The target was the molybdopterin synthase sulfur carrier subunit from Acidimicrobiales: MPRLLFFAAAREAAGLGAMDVTATTVSEAIGEAVARLPDSFGMVLPSCRVWLNGEPTDGHERCGEADEIAFIPPVSGGSL

The starting binder was an antibody Fv: VH: EVQLLESGGDLIQPGGSLRLSCAASGVTVSDYDMSWVRQAPGKGLEWVSIIFIYGLIVYADSVKGRFTISRDNSKNTLYLQMHSLRAEDTAVYYCARDRFHGYMDVWGKGTTVTVSS VL: DIVMTQSPSFLSASVGDRVTITCRASQGISDGLAWYQQKPGKAPKLLIQAASTLQSGVPSRFSGSGSGTEFTLTISSLQPEDFATYYCQQDQFMPWTFGQGTKVEIK

Co-folded model of the target and the binder:
């Protein structure tokens, strides 16, 4: 099962720091998270950078048990 | 080659309704984030709405409750259903392919909506 | 909403000139900025994403820099086909917002 990791404002909006999903692509994994998490996550998500195993993703990559998908919101007021 | 072609723009009275279409070729509409962006005559660009690859939909405050974005995967087409049209909705409407949470790398030619009595 | 302010709004330049357009965000947006070119009667065309990454097929005379709140688009040697309106756009916070545009004309 791919693992989703939530940081900063994404963690606050999701209400947890990590969750496992059954999806087999990054976009499906995000869709599973949107369906299961509070509406507040959906409001922050469009502003997040999404990384697959530390690399940027376009959502089409396949994912499985060893994979981590990180949600990194922008830092308010400037730098990373 | 990815191409987007808008249609359905027309001259319409305030309070009227109109549906814009964006026919896609060289791309599957459901595989990408897709946006509508408008440009009033002589003005800048204004983002209107997005449907994300993962299904979430967001609207600009100026159109919430009046406009509905949707897609029909069997026709590979994005739609913008507009109701309660106002003079300030007068614009060229573009559909655009959004590159996953960011910038719009493919744009259609636009379709013109004029709301006038 | 994040307000994007471009300067100048209007610029007159000669072929061969170095042109610089600035874009300021009302709050920090990291490198979440794109630049578009629009010619009269045409759709916008993406030039630069992530503040400095040049899109494939865009001439190397275009470059972008900046982060946080201040960004620039530079055309190192203006060509006749570069006379257009240029827009910046932030993509860090919904709703996505555009600058008011900078019109570049021949003089």
């Amino acid at each position: 099962m791919p693992r989703l990791l939530f940081f900063a404002a994404a963690r606050e909006a999701a209400g947890l720091g990590a969750m496992d999903v059954t999806a087999t692509t990054v976009s499906e994994a995000i869709g599973e998270a949107v369906a299961r998490l509070p509406d507040s996550f959906g409001m922050v998500l469009p502003s997040c950078r999404v990384w697959l195993n530390g690399e940027p993703t376009d959502g089409h990559e396949r994912c499985g048990e060893a994979d981590e998908i990180a949600f990194i919101p922008p830092v308010s007021g400037g730098s990373l | 080659e990815v191409q987007l072609l808008e249609s359905g723009g027309d001259l319409i009275q305030p309070g009227g309704s109109l549906r814009l279409s964006c026919a896609a070729s060289g791309v599957t509409v459901s595989d990408y984030d897709m946006s509508w962006v408008r440009q009033a005559p002589g003005k800048g660009l204004e983002w209107v709405s997005i449907i994300f690859i993962y299904g979430l939909i967001v609207y600009a405050d100026s159109v919430k409750g009046r406009f509905t974005i949707s897609r029909d995967n069997s026709k590979n087409t994005l739609y913008l259903q507009m109701h309660s049209l106002r003079a300030e909705d007068t614009a060229v409407y573009y559909c655009a392919r959004d590159r996953f949470h960011g910038y719009m790398d493919v744009w259609g030619k636009g379709t013109t909506v004029t709301v006038s009595s | 909403d994040i307000v994007m302010t471009q300067s100048p709004s209007f610029l007159s330049a000669s072929v061969g000139d170095r042109v610089t357009i600035t874009c300021r965000a009302s709050q920090g947006i990291s490198d979440g900025l794109a630049w578009y070119q629009q010619k009269p009667g045409k759709a916008p065309k993406l030039l630069i994403q992530a503040a400095s990454t040049l899109q494939s097929g865009v001439p190397s005379r275009f470059s972008g820099s900046g982060s946080g709140t201040e960004f620039t688009l530079t055309i190192s040697s203006l060509q006749p086909e570069d006379f257009a309106t240029y827009y910046c756009q932030q993509d860090q916070f919904m709703p996505w917002t555009f600058g008011q545009g900078t019109k570049v004309e021949i003089k």

Antibody residues carry the prefix H: or L: for the heavy or light chain and are numbered sequentially along each, while residues without a prefix belong to the target. The structures and binding outcomes described here were all computed, not measured.

The site centered on the target's helical stretch from Gly42 to Ser47. In CDR-H2, H:Phe52 and H:Leu56 rested on Pro46, H:Tyr54 on Ile30 and Leu45, and H:Ile53 on Ser27 and His60. In CDR-H3, H:Phe100 lay against Ile30, Val50 and the loop from Thr57 to Gly59, with H:His101 beside Leu45. CDR-H1 met His60, CDR-L3 reached Pro46, Ser47 and Pro74, and L:Asp31 of CDR-L1 formed a salt bridge with Arg49.

The first candidate, H:H101E, was predicted to impair binding severely. The histidine had packed against Leu45 and Pro46 and hydrogen-bonded to the backbone of Leu45 and Cys48. With glutamate, no reliable complex emerged. A carboxylate cannot donate hydrogen bonds to backbone carbonyls and is costly to bury, which may explain the loss. The starting design remained the current lead.

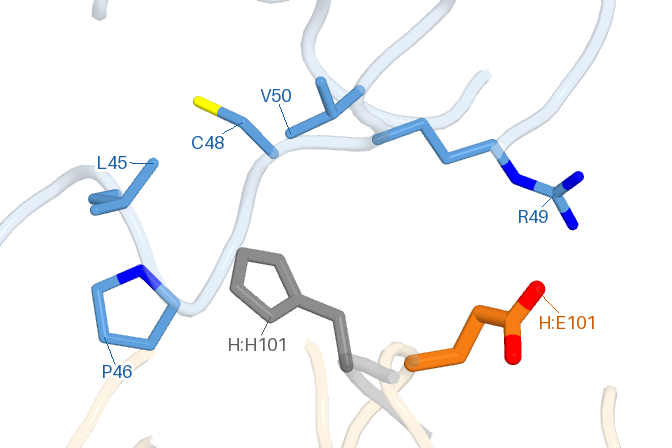
H:H101E beside Leu45, Pro46, Cys48, Arg49 and Val50, with the old side chain gray, the new one orange and target residues blue. Here and below, any dashes link polar atoms that lie close in one sampled model; the text counts only contacts that most of the models share.

L:S30Y, in CDR-L1, outperformed the starting design in silico. The serine had made no stable contact, whereas tyrosine reached Pro74 and Gly78 in the target's C-terminal tail. L:Phe93 also gained contact with Ser47, although the salt bridge from L:Asp31 was lost, as was the packing of H:Phe100 on Gly59 and of L:Gln92 on Pro74. The added contact may have outweighed those losses at this stage. This candidate became the current lead.

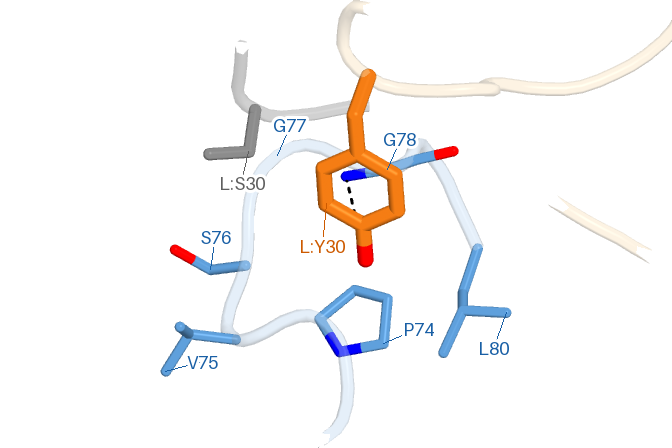
L:S30Y with the target segment from Pro74 to Gly78, and Leu80.

For L:G32D, also in CDR-L1, the predicted effect was neutral. Glycine had offered the target no steady contact. Aspartate formed a salt bridge with Arg49, L:Asp31 regained its own, and H:Phe100 touched Gly59 again. Exposed charge pairs often yield little because both partners must give up water, a possible reason why the substitution earned no place in the lead.

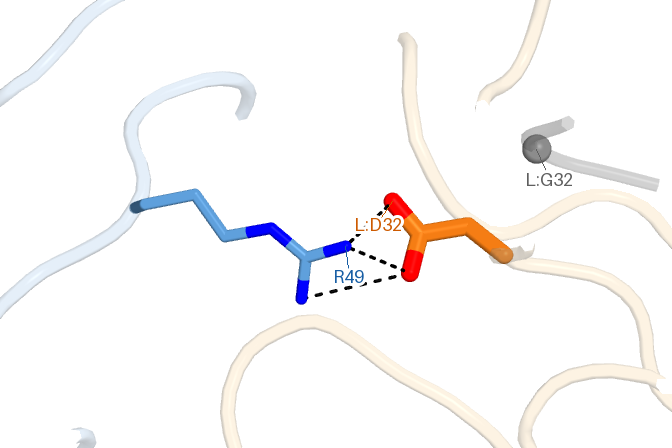
L:G32D with target Arg49.

H:Y103P was strongly favored by the calculation and was carried forward. Neither residue at this CDR-H3 position touched the target consistently, so contacts did not explain the gain. Proline restricts the backbone, and it may have steadied the loop that presents H:Phe100 and H:His101.

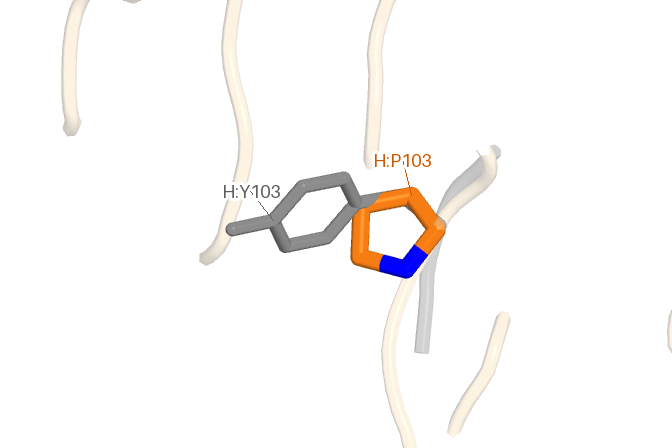
H:Y103P, with no target residue near enough to be drawn.

Predicted binding was essentially unchanged by L:D31N. In the current lead the aspartate only grazed Arg49, and asparagine did the same. The charge at this position appeared to contribute little, and the lead was kept.

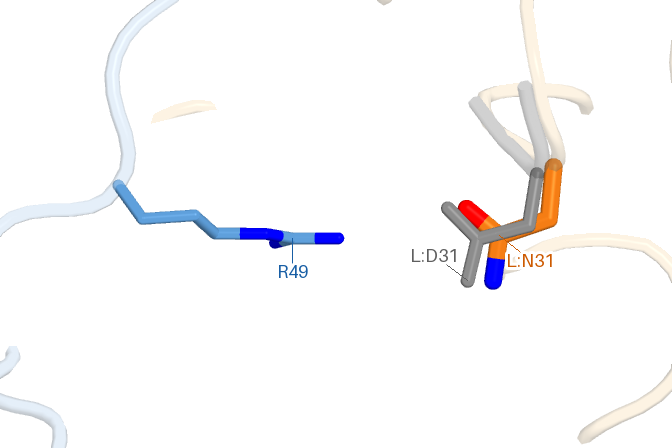
L:D31N with target Arg49.

L:Q92L, in CDR-L3, performed on a par with the current lead in silico. Glutamine had bonded to Ser47 through both its backbone and its side chain. Leucine kept the backbone bond and traded the other for packing on Pro74. The exchange seemed an even one, and it was not adopted.

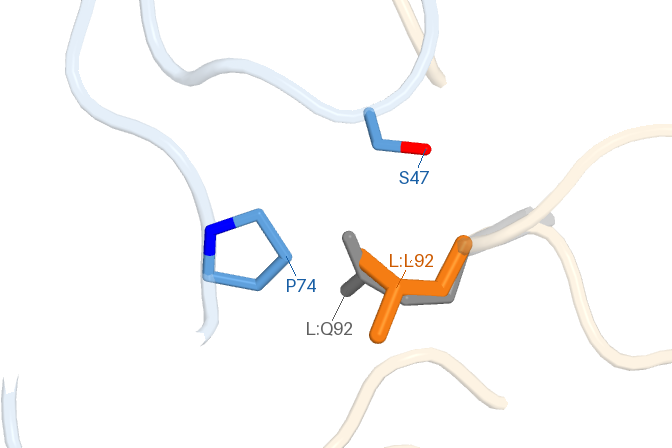
L:Q92L with target Ser47 and Pro74.

The predicted effect of H:G102S was negative, so the glycine stayed. Neither residue made a stable contact, and the only change was that H:Phe100 picked up Gly59. The contacts thus offered no explanation, but glycine allows backbone angles that serine resists, and CDR-H3 may have needed them between H:His101 and H:Pro103.

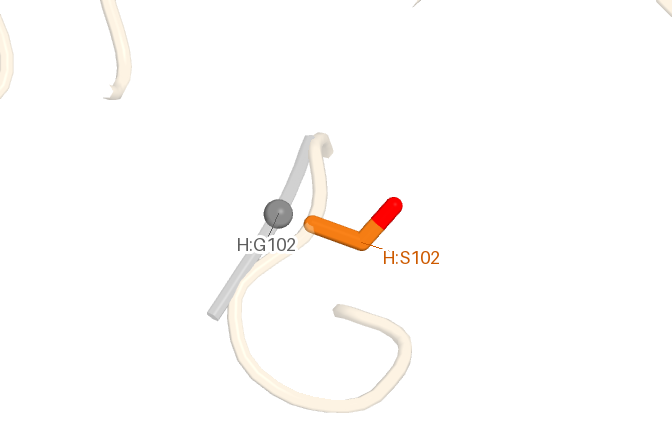
H:G102S, with no target residue within drawing range.

The combination H:Y32E/H:L56F/H:F100I/L:Y30R was heavily disfavored by the calculation and was dropped. In the lead, H:Tyr32 had rested on His60, H:Leu56 on Gly42 and Pro46, H:Phe100 on Ile30, Val50 and Asp58, and L:Tyr30 on Pro74, Val75, Ser76 and Leu80. The candidate could not be placed on the target with confidence. It introduced charges and reshaped hydrophobic side chains across the interface, so no single substitution could be blamed.

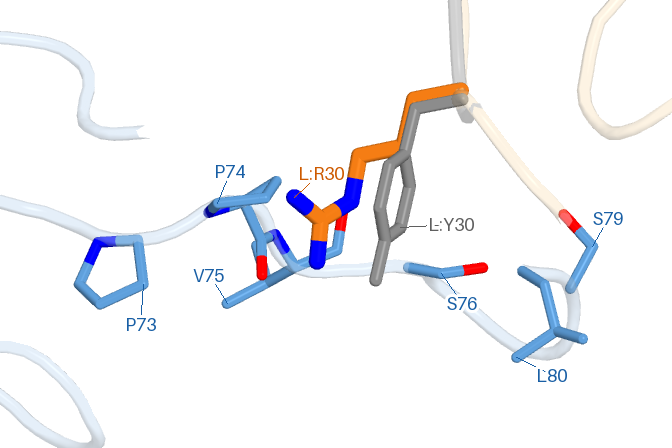
L:Y30R, laid onto the earlier design's pose, with Pro73 to Ser76, Ser79 and Leu80.

H:Y54Q underperformed by a wide margin in silico, leaving the lead in place. The CDR-H2 tyrosine had covered Ile30 and Leu45, two nonpolar helical residues, and with glutamine the model found no dependable binding mode. A flexible polar amide was probably a poor replacement for a broad ring on this hydrophobic patch.

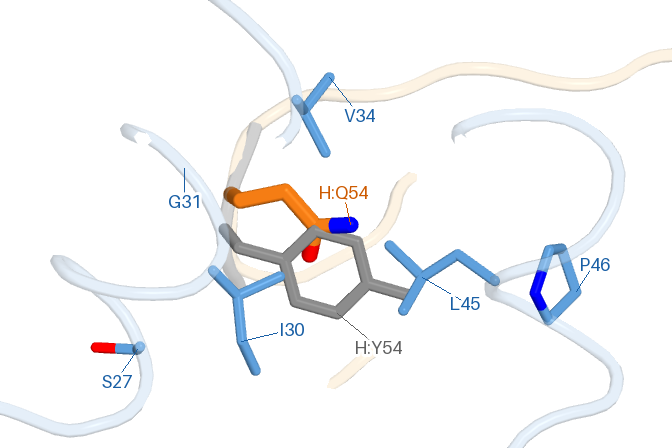
H:Y54Q with Ser27, Ile30, Gly31, Val34, Leu45 and Pro46.

H:D31K/H:F52W/H:F100L/L:I29V was predicted to impair binding greatly and was not retained. H:Asp31 had bonded to His60 through its backbone, H:Phe52 had lain on Pro46, and H:Phe100 had covered Ile30, Val50 and Asp58, while L:Ile29 had no steady partner. No trustworthy pose remained. Crowding by tryptophan, thinner packing by leucine or the charge reversal could each have contributed.

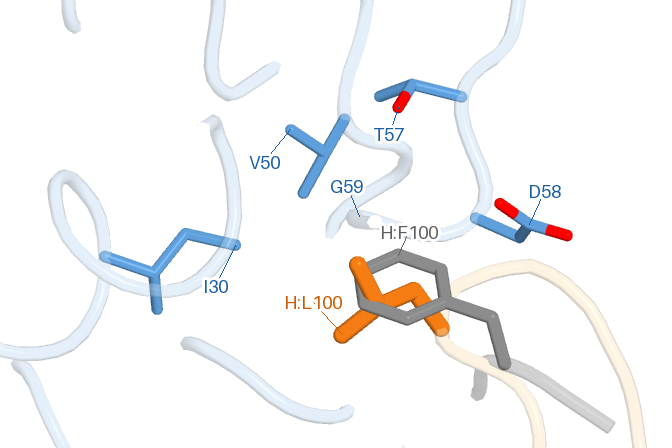
H:F100L with Ile30, Val50, Thr57, Asp58 and Gly59.

The calculation was indifferent to L:I29M. Where isoleucine had made no lasting contact, methionine formed a backbone-to-backbone hydrogen bond with Gly78. Meanwhile L:Tyr30 lost Pro74, and L:Gln92 lost its bond to the Ser47 backbone. Gains and losses may have cancelled, and isoleucine was kept.

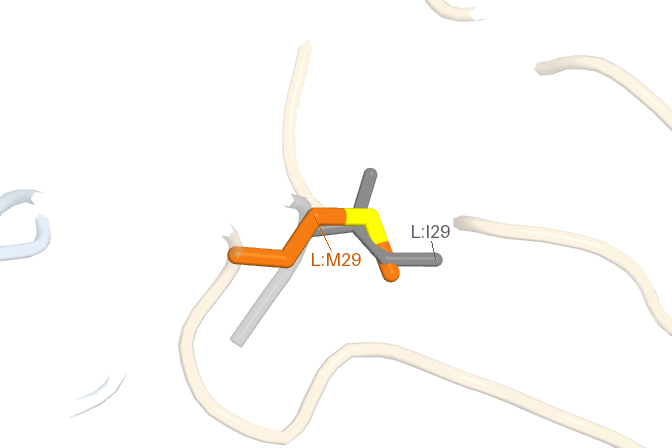
L:I29M, shown without target residues because none lay close enough.

H:Y32A/L:G32D/L:D91Y/L:Q92L was predicted to improve binding and became the current lead. Alanine gave up the packing of H:Tyr32 on His60, which H:Ile53 now contacted. L:Asp32 formed a salt bridge with Arg49, and L:Leu92 packed on Pro74 while keeping its backbone bond to Ser47. Position L:91 made no steady contact as either residue. Because L:G32D and L:Q92L had each been neutral alone, the gain could have come from the other two substitutions or from the combination.

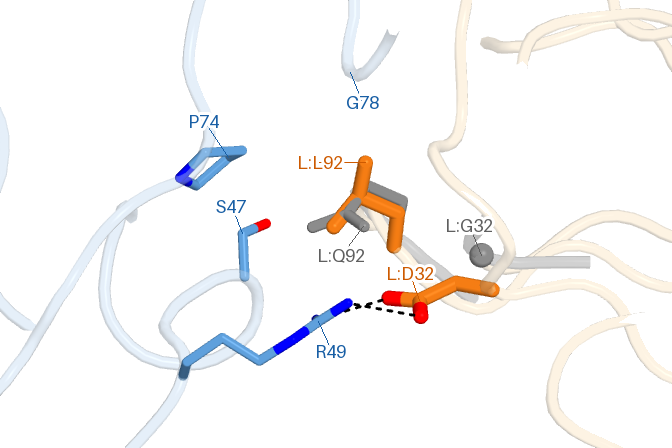
L:Q92L and L:G32D with Ser47, Arg49, Pro74 and Gly78.

L:Y30G left predicted binding about where it was, and the lead did not change. By then the tyrosine lay along Pro74, Val75, Gly78, Ser79 and Leu80, with hydrogen bonds to the backbone of Val75 and Gly78. Glycine kept none of this. Despite the earlier gain from L:S30Y, the ring appeared dispensable in this background, perhaps because contacts with a flexible tail add little once the rest of the interface is settled.

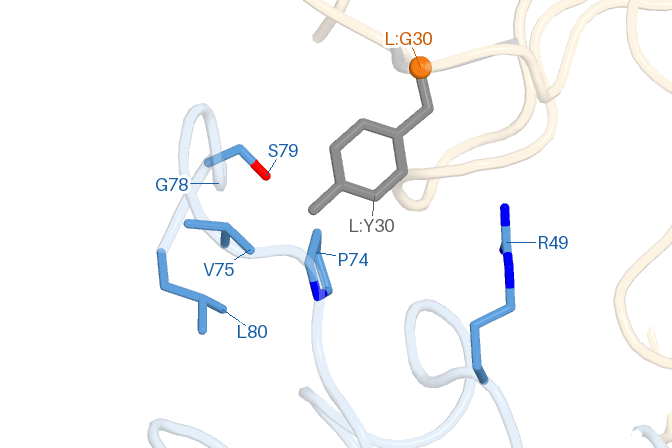
L:Y30G with Arg49, Pro74, Val75, Gly78, Ser79 and Leu80.

For H:D31E/L:I29V/L:Y30W/L:L92N, the predicted effect was negative, and the candidate was set aside. H:Glu31 preserved the backbone bond to His60, but L:Val29 lacked the one that isoleucine made to Gly78 in this lead. Tryptophan packed on Arg49, Pro74, Val75 and Leu80 without the tyrosine's hydrogen bonds, and L:Asn92 only brushed Ser47 and Pro74. Elsewhere, H:His101 lost its bond to the Pro46 backbone, while H:Phe100 gained Thr57 and Gly59 and L:Met94 bonded to Ser47. Weaker anchoring around Pro46 and Ser47 was one possible cause, though no substitution was isolated.

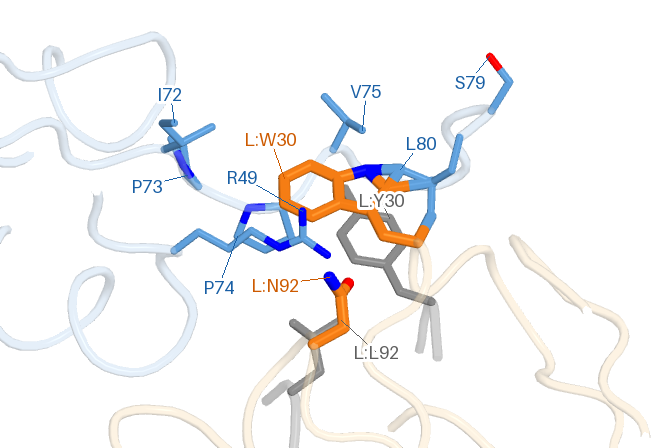
L:Y30W and L:L92N with Arg49, Ile72 to Val75, Ser79 and Leu80.

H:H101F/L:I29F/L:Y30W/L:D32N fell far below the current lead in silico. H:Phe101 packed on Leu45, Pro46 and Val50 but could not reproduce the histidine's hydrogen bonds to the backbone of Pro46 and Cys48. H:Phe100 shifted from Val50 toward Thr57 and Gly59, and H:Tyr54 gained Val34. L:Phe29 lost the bond to Gly78, L:Trp30 moved onto Arg49, Pro73 and Pro74, and L:Asn32 reduced the Arg49 salt bridge to a hydrogen bond. Losing the histidine was a plausible contributor, in line with H:H101E, but the other substitutions could have shared the cost. None was kept.

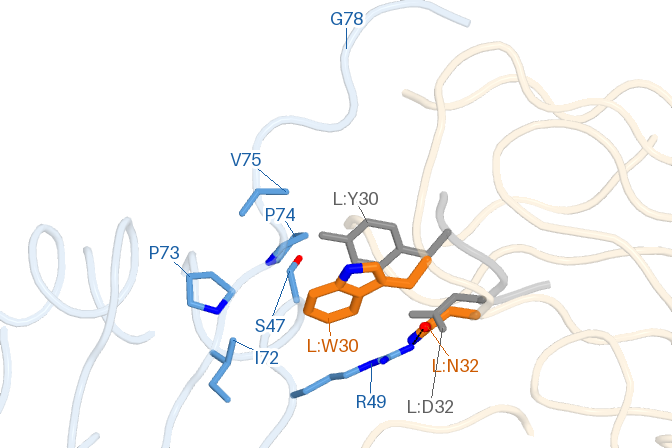
L:Y30W and L:D32N with Ser47, Arg49, Ile72 to Val75 and Gly78.

L:Y30H was neither favored nor disfavored by the calculation. The smaller ring touched only Pro74 and Gly78 and hydrogen-bonded to the Gly78 backbone, while L:Ile29 lost its own bond there. As with glycine, reduced contact with the tail carried no evident penalty. Tyrosine stayed.

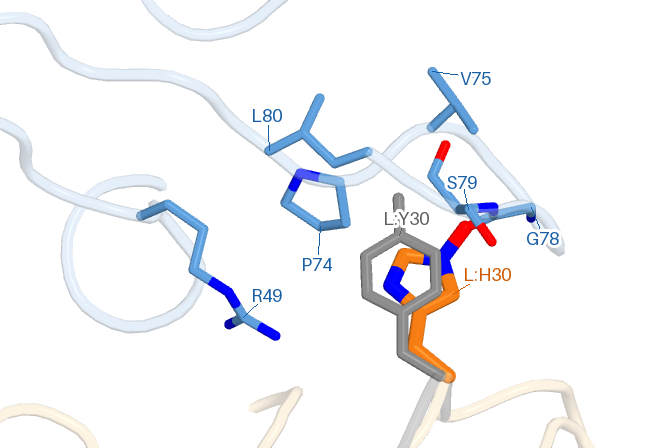
L:Y30H with Arg49, Pro74, Val75, Gly78, Ser79 and Leu80.

The best design overall carried H:Y32A/H:Y103P/L:S30Y/L:G32D/L:D91Y/L:Q92L. It was predicted to bind far better than the starting antibody, with a confidently modelled interface. Its sequence was: VH: EVQLLESGGDLIQPGGSLRLSCAASGVTVSDADMSWVRQAPGKGLEWVSIIFIYGLIVYADSVKGRFTISRDNSKNTLYLQMHSLRAEDTAVYYCARDRFHGPMDVWGKGTTVTVSS VL: DIVMTQSPSFLSASVGDRVTITCRASQGIYDDLAWYQQKPGKAPKLLIQAASTLQSGVPSRFSGSGSGTEFTLTISSLQPEDFATYYCQQYLFMPWTFGQGTKVEIK

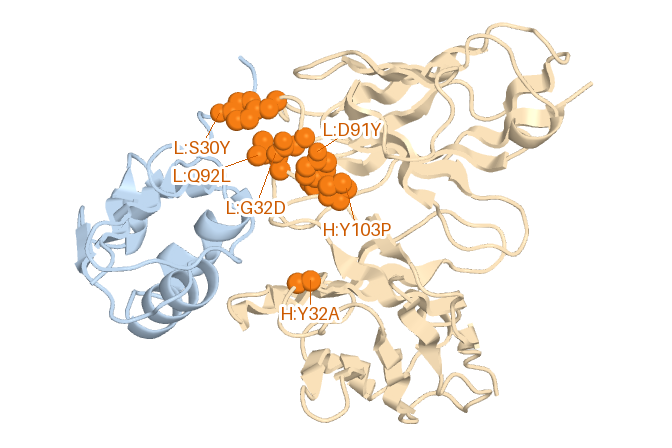
The final complex, with the target pale blue, the binder pale orange and side chains that differ from the start as orange spheres.

For this target, the predictions favored nonpolar cover over Ile30, Leu45, Pro46 and Val50, together with hydrogen bonds to the neighboring backbone. The clearest preferences were an aromatic ring at H:54 and histidine at H:101, which could both pack and bond. H:Phe52, H:Leu56 and H:Phe100 completed that core, although they were only replaced in combinations. Beside them, the calculation preferred glycine at H:102 and proline at H:103, probably for the shape of the loop.

The light chain was more forgiving. Aspartate at L:32 facing Arg49 and leucine at L:92 on Pro74 belonged to the best design without helping individually, and tyrosine at L:30 helped early but could later give way to glycine or histidine. The predictions argued against an acid at H:101, a polar amide at H:54, serine at H:102 and replacing several core side chains at once. Extra contacts with Arg49 or the tail were no guarantee of better predicted binding.